Engineer: The target is the antitoxin HipB from Escherichia coli: MMSFQKIYSPTQLANAMKLVRQQNGWTQSELAKKIGIKQATISNFENNPDNTTLTTFFKILQSLELSMTLCDAKNASPESTEQQNLEW

The starting antibody Fv is: VH: QVQLQQSGPRLVRPSQTLSLTCAISGDSISSTSAAWSWIRQSPSRGLEWLGRTFYIDRFHNDYAVSVKSRITVNPDTSRNQFTLQLNSVTPEDTALYYCAREYSPKGPSFFYYLDYWGQGTLVTVSS VL: QSALTQPASVSGSPGQSITISCTGTSSLVILFLLLNWYQQHPDKAPKVLLYEVSKRPSGVSSRFSGSKSGNTASLTISGLQAEDQADYHCSSYGSDNTRVFGGGTKLTVL

Computed backbone of the complex, before any changes:
Amino acid sequence: MMSFQKIYSPTQLANAMKLVRQQNGWTQSELAKKIGIKQATISNFENNPDNTTLTTFFKILQSLELSMTLCDAKNASPESTEQQNLEW
Amino acid sequence: QVQLQQSGPRLVRPSQTLSLTCAISGDSISSTSAAWSWIRQSPSRGLEWLGRTFYIDRFHNDYAVSVKSRITVNPDTSRNQFTLQLNSVTPEDTALYYCAREYSPKGPSFFYYLDYWGQGTLVTVSS
Amino acid sequence: QSALTQPASVSGSPGQSITISCTGTSSLVILFLLLNWYQQHPDKAPKVLLYEVSKRPSGVSSRFSGSKSGNTASLTISGLQAEDQADYHCSSYGSDNTRVFGGGTKLTVL
């Protein structure tokens, strides 16, 4: 089981996703081929995420085998994070 | 260049609030490359990170679970300083308290390392 | 108990290499990529030696090197010198953006 960080900015998001890539030993080129984008697009996301489209972000997220959950920032406790998923 | 100067009382009675101040020179408390933290050290528990304040588009806080119910870290942009408030202290809160800067060169991130530390304040909680 | 486990003490003779370990739980495995090492001499604040496992800030001797394998990080001090006698602390991030320290290791130079 892995610990995950709370994300408050595009920079934190990019850094957290980079850590997942690095821990699994995946290169930017490998991920890029997996989802049909250029390696430079992943590099730009990791280094300058403010200009990355949501479409590109979700492709990168999928390539890392990650999913996204929204939670209430007021109740952002480590032990209750998964229990605060919003219903859509 | 960056200097952190601590101030505050060295003796606090049980059940009262411990308050310490850390004044920053050579950097801004609103810097997006840094976060501003309190750490304490005691023989029984070693180094213990307590919490931080940091700025993105507003100030945010992170607190250690062990003190989360009792701690507040407040930024003061007009004086370029930040404070620690720890409520309802007991003798177990006796420690050497440090403020420190967590360096984050690409803005608020995972705060890479503690590069500037205050001089330390030994706070005794005793009747 | 600390989430990061260090030996209480290690010792070595001048000129030797020594290694100090820091072991975390499996829930910290990703965050171990951000692990720091600090040196603390008596009556002084800690000073950072390494960040991101093995990177050295400017001014830190190359005698200090770092590595990790799984949930264990290692600080290696080569060419041990008398002034290396100090406490050494590892530090990493925990859940919810918290920071944790290991219990510390006292290095004695014989």

How does it sit?

Analyst: All structures and binding outcomes here are computed, not measured. Numbering is sequential along each chain; binder residues carry VH or VL, and unprefixed residues are HipB's.

VH F54, I56 and H60 gather around Y8 in a target loop. VH F110 lies against Q5 and the helical residues N15, A16 and L19. The first VL loop spans M2, S3, Q5, L19 and Q23, while VL D96 forms a salt bridge with K6.

Engineer: Is the design with VH F111P plus VL L31Y and R99T a stronger or weaker binder than the start?

Analyst: Neither; it is predicted to be about on par, so the start remains the parent sequence. Where leucine meets only Q5, VL Y31 adds hydrogen bonds to Q5 and Q23 and reaches L19. The other two positions make no lasting contact. The pose shifts and VH S109 loses its N15 bond, perhaps offsetting the gains.

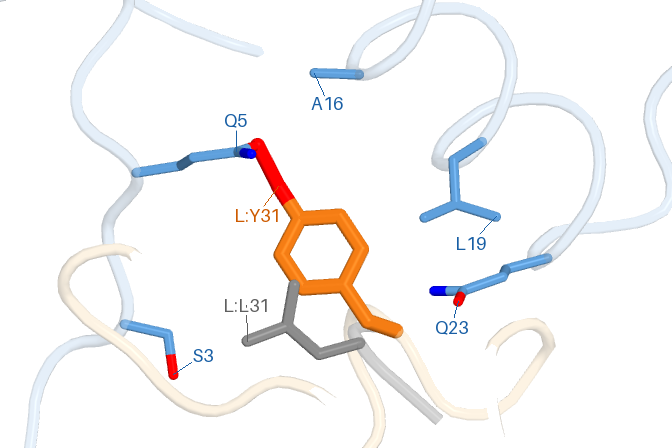
VL L31Y near Q5, L19 and Q23, with the old side chain gray, the new one orange and target residues blue. Only one of the repeated predictions is pictured each time, with dashes for its possible hydrogen bonds; some don't hold up in repeat predictions, and the text doesn't count them.

Engineer: Were the binder to carry VL L28D, L31Y and D96G, how would it fare?

Analyst: Likely better, and this becomes the parent sequence. VL Y31 again bonds to Q5 and reaches L19, while VL residue 28 gives up a faint touch on S3. VL G96 trades the K6 salt bridge for a backbone hydrogen bond with F4, and in the shifted pose VH D62 pairs with K6. No single substitution can take the credit.

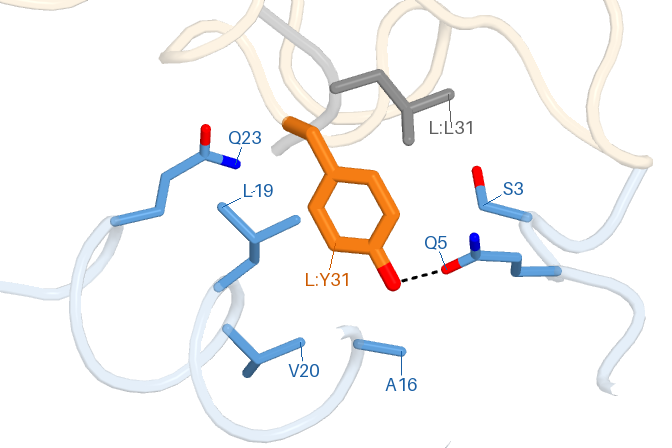
VL L31Y beside Q5, L19 and V20.

Engineer: If VH F111P were made alone, would you call the result stronger or weaker?

Analyst: Neither; predicted binding is comparable, and it is not kept. Neither residue holds onto HipB, and small gains around Y8 and S9 accompany the loss of VH F110's contact with L19.

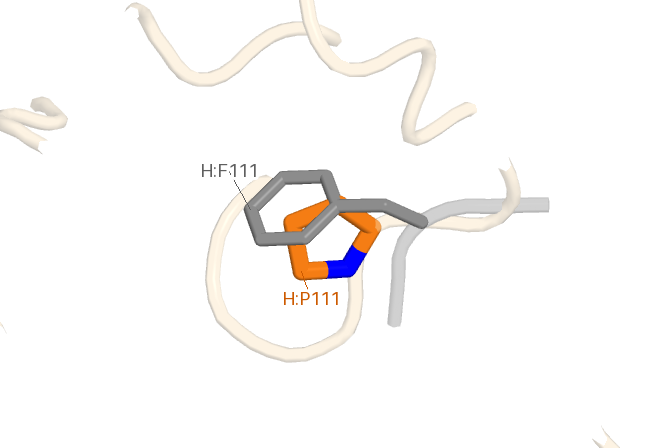
VH F111P, with no target residue close enough to draw.

Engineer: Is VH S109G a gain-of-affinity substitution?

Analyst: No, modelled affinity is essentially unchanged, so the parent sequence stays. Serine rests against Q12, which glycine only grazes. Neighboring VH P108 and F111 pick up N15 as VH F110 releases it, apparently an even exchange.

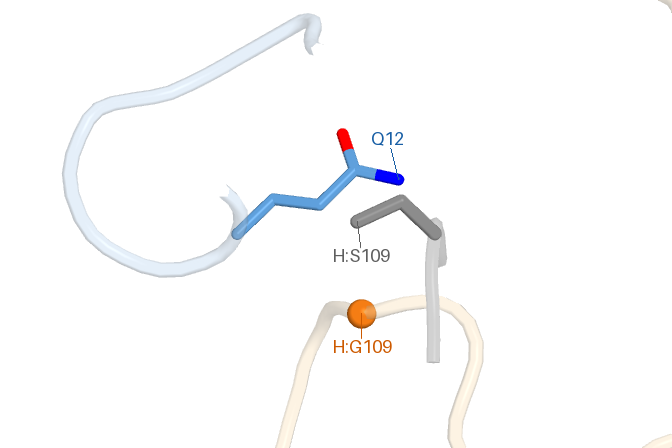
VH S109G near Q12, with the old binder laid onto the new pose.

Engineer: True or false: with VH P108G, S109G and F111P, the design no longer binds as well as the parent sequence.

Analyst: False; it is predicted to bind better, and all three carry forward. The glycines only brush the target around Q12, and the new proline makes no steady contact, but the backbone of VH F110 gains a hydrogen bond to N15. Glycine frees a backbone and proline restricts it, so together they may seat the loop better. Two of these are neutral alone, and VH P108G is not isolated.

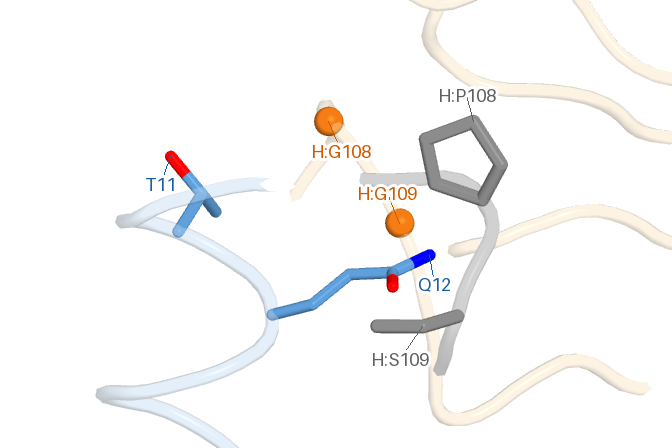
VH S109G and P108G near T11 and Q12, with the old binder laid onto the new pose.

Engineer: Is the VL Y31M design stronger or weaker than the parent sequence?

Analyst: Weaker in the prediction, so tyrosine stays. It bonds to Q5 and covers L19 and V20, whereas methionine finds no stable contact and the pose moves. A flexible chain seems a poor replacement for a broad ring on this hydrophobic patch.

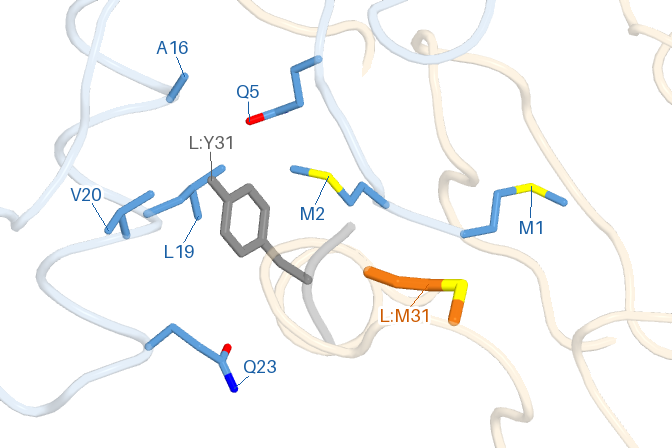
VL Y31M near Q5, L19 and V20.

Engineer: How would a design carrying VH I56T and H60L plus VL L33M fare?

Analyst: Likely far worse, and it is dropped. VH residue 56 still skims Y8, VH L60 lies against Y8 as histidine does, and VL M33 keeps L19, Q22 and Q23. Hydrogen bonds from VH D62 to Y8 and VL F32 to Q23 disappear, but the contacts don't readily explain so large a fall.

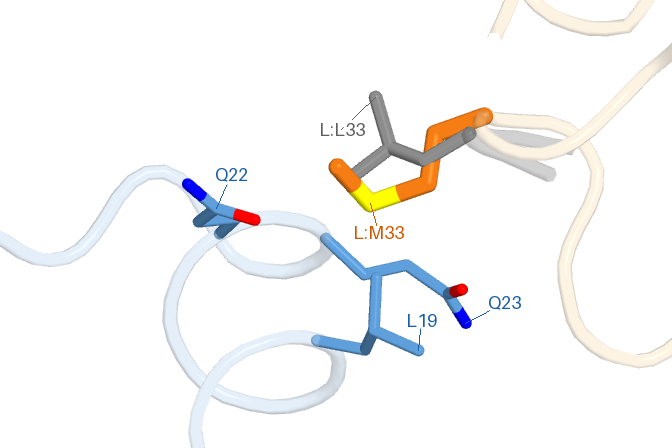
VL L33M beside L19, Q22 and Q23.

Engineer: If VH K106Y plus VL S27L and L34Y were made, would you call the result stronger or weaker?

Analyst: Much weaker, as computed, so none is kept. VH Y106 removes a like charge near K18 and meets N15, but VL residue 27 loses its backbone bond to S3. VL Y34 keeps L19 and adds a bond to Q5, while VL Y31 loses both its Q5 bond and its L19 contact. The two tyrosines may compete for one site.

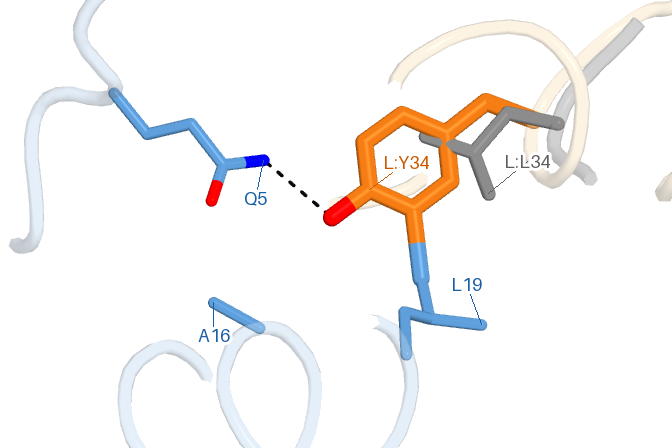
VL L34Y beside Q5, A16 and L19.

Engineer: Do VH I56L and F110N plus VL Y31H bring a gain of affinity?

Analyst: No, predicted affinity falls sharply, and the parent sequence stands. VH L56 settles closer against Y8, but VL H31 loses the tyrosine's contacts and the pose shifts. VH N110 hydrogen-bonds to Q5 and Q12 yet gives up L19 and the N15 bond. Removing both large rings from L19 plausibly costs more than polar bonds repay.

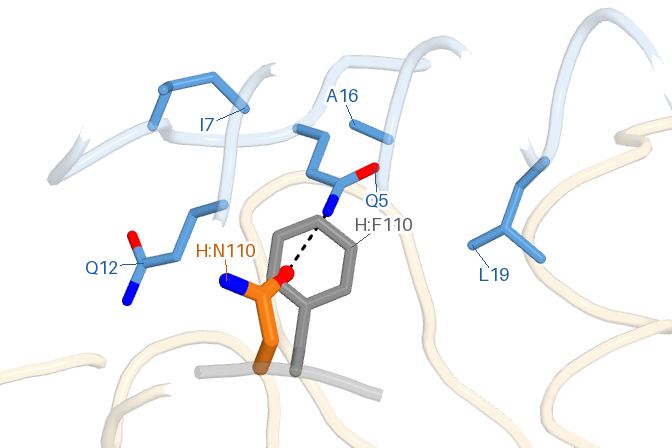
VH F110N near Q5, Q12 and L19.

Engineer: True or false: with VL S26Y, the design no longer binds as well.

Analyst: False; it is expected to bind about as well, and serine stays. Tyrosine reaches Q23 from a previously idle position, but VH F110 loses contacts with Q5, Q12 and N15, which may cancel the benefit.

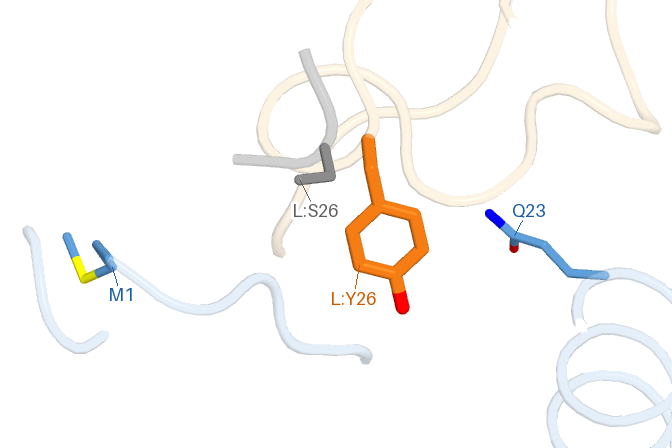
VL S26Y near M1 and Q23.

Engineer: Is the design with VL Y31L, S95E and G96D stronger or weaker?

Analyst: Far weaker by prediction, and it is set aside. In a shifted pose, VL L31 still touches Q5 but loses the hydrogen bond, along with L19 and V20. VL E95 loses serine's bond to the F4 backbone, while VL D96 keeps its own. That suggests the first two substitutions do the damage.

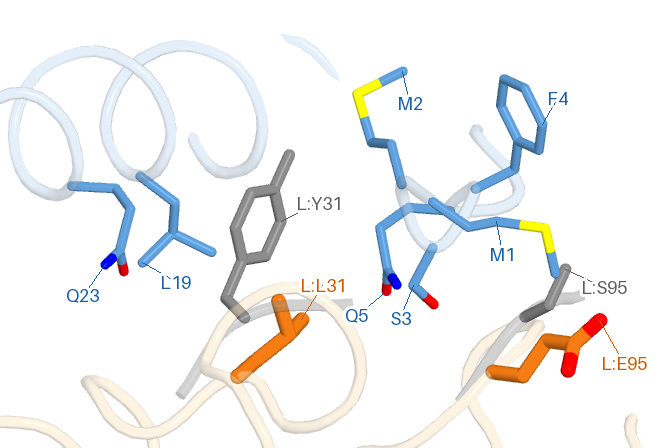
VL Y31L and S95E near S3, F4, Q5 and L19.

Engineer: Were the binder to carry VH K106N plus VL Y31F and G96D, how would it fare?

Analyst: Likely on par with the parent sequence, which is retained. VL F31 lacks the Q5 hydrogen bond but covers Q5, A16 and L19, suggesting the ring matters more than the hydroxyl. Compensation is possible, though: VL D96 adds a K6 salt bridge while keeping F4, and VH N106 removes the positive charge near K18.

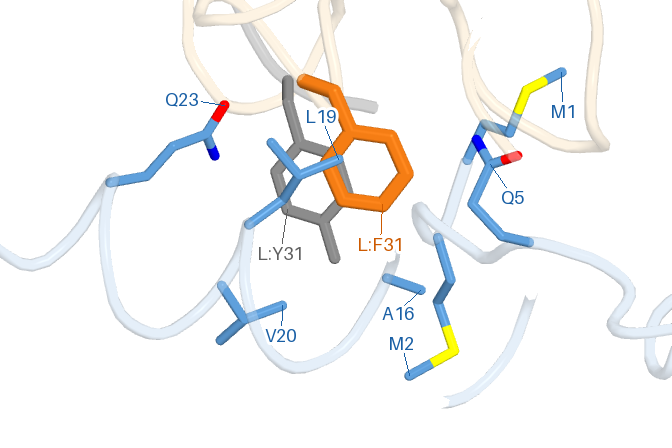
VL Y31F beside Q5, A16 and L19.

Engineer: If VL S95F were made, would you call the result stronger or weaker?

Analyst: Weaker, as modelled, so it is not adopted. Phenylalanine lies against F4 and P78 but gives up serine's S3 contact and its bond to the F4 backbone. A small hydroxyl side chain seems better suited to this exposed main chain.

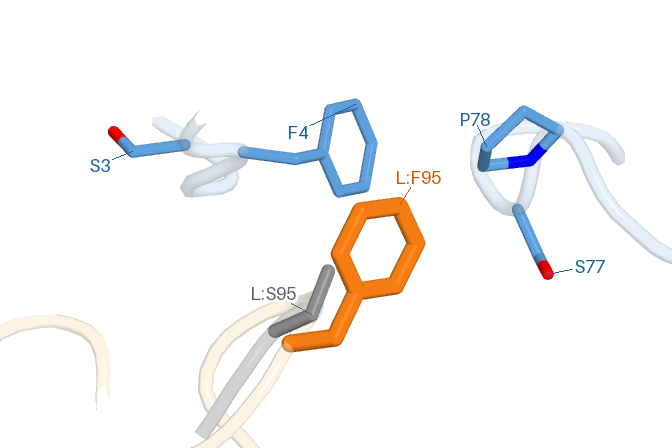
VL S95F near S3, F4 and P78.

Engineer: Is VL R99T a gain-of-affinity substitution?

Analyst: Yes, predicted affinity improves, and it joins the parent sequence. Neither side chain steadily touches HipB, so the effect is presumably indirect. Backbone bonds appear from VH G108 to Q12 and VL L33 to Q23, and VH P111 meets N15. The first design includes this substitution without a gain, so context may matter.

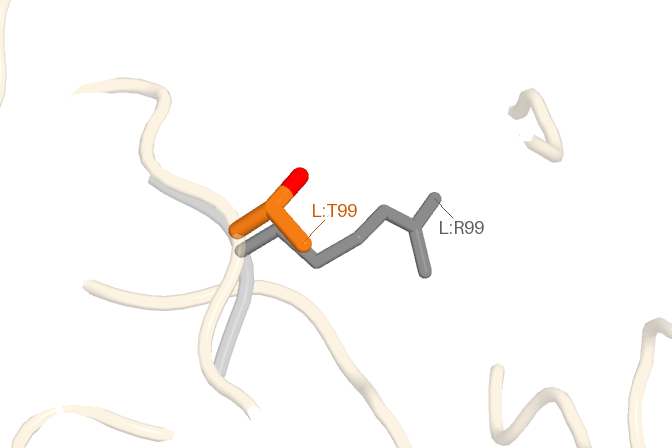
VL R99T, with no target residue close enough to draw.

Engineer: Which design is best overall?

Analyst: The one with VH P108G, S109G and F111P plus VL L28D, L31Y, D96G and R99T. It is predicted to bind far better than the start, with moderate confidence in the interface. Its sequence is: VH: QVQLQQSGPRLVRPSQTLSLTCAISGDSISSTSAAWSWIRQSPSRGLEWLGRTFYIDRFHNDYAVSVKSRITVNPDTSRNQFTLQLNSVTPEDTALYYCAREYSPKGGGFPYYLDYWGQGTLVTVSS VL: QSALTQPASVSGSPGQSITISCTGTSSDVIYFLLLNWYQQHPDKAPKVLLYEVSKRPSGVSSRFSGSKSGNTASLTISGLQAEDQADYHCSSYGSGNTTVFGGGTKLTVL

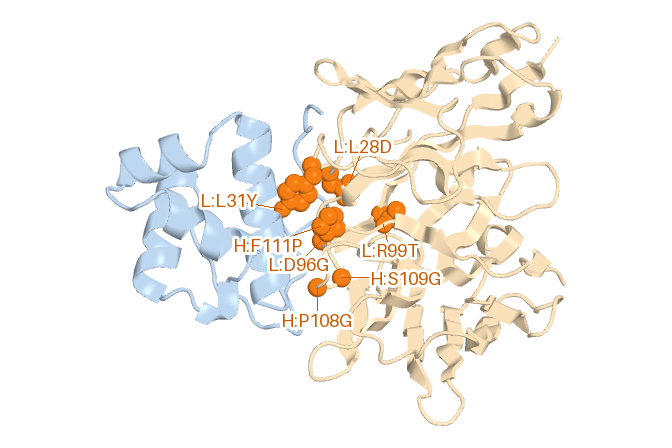
The whole final complex, with the target pale blue, the binder pale orange and side chains that differ from the start as orange spheres.

Engineer: What does HipB want from a binder?

Analyst: The predictions favor aromatic rings over Q5 and L19: tyrosine or perhaps phenylalanine at VL 31, and phenylalanine at VH 110, preceded by two glycines and followed by proline. They favor hydrogen bonds to the F4 and K6 backbone from VL 95 to 97, with a small serine at VL 95, and threonine at VL 99 in this setting. VH F54 and H60 flank Y8, and VH D62 links Y8 and K6.

They disfavor methionine at VL 31 and bulk at VL 95. Judging only from combined substitutions, they also discourage leucine or histidine at VL 31, asparagine at VH 110, a competing tyrosine at VL 34, and disturbing the hydrogen bonds to Y8 and Q23.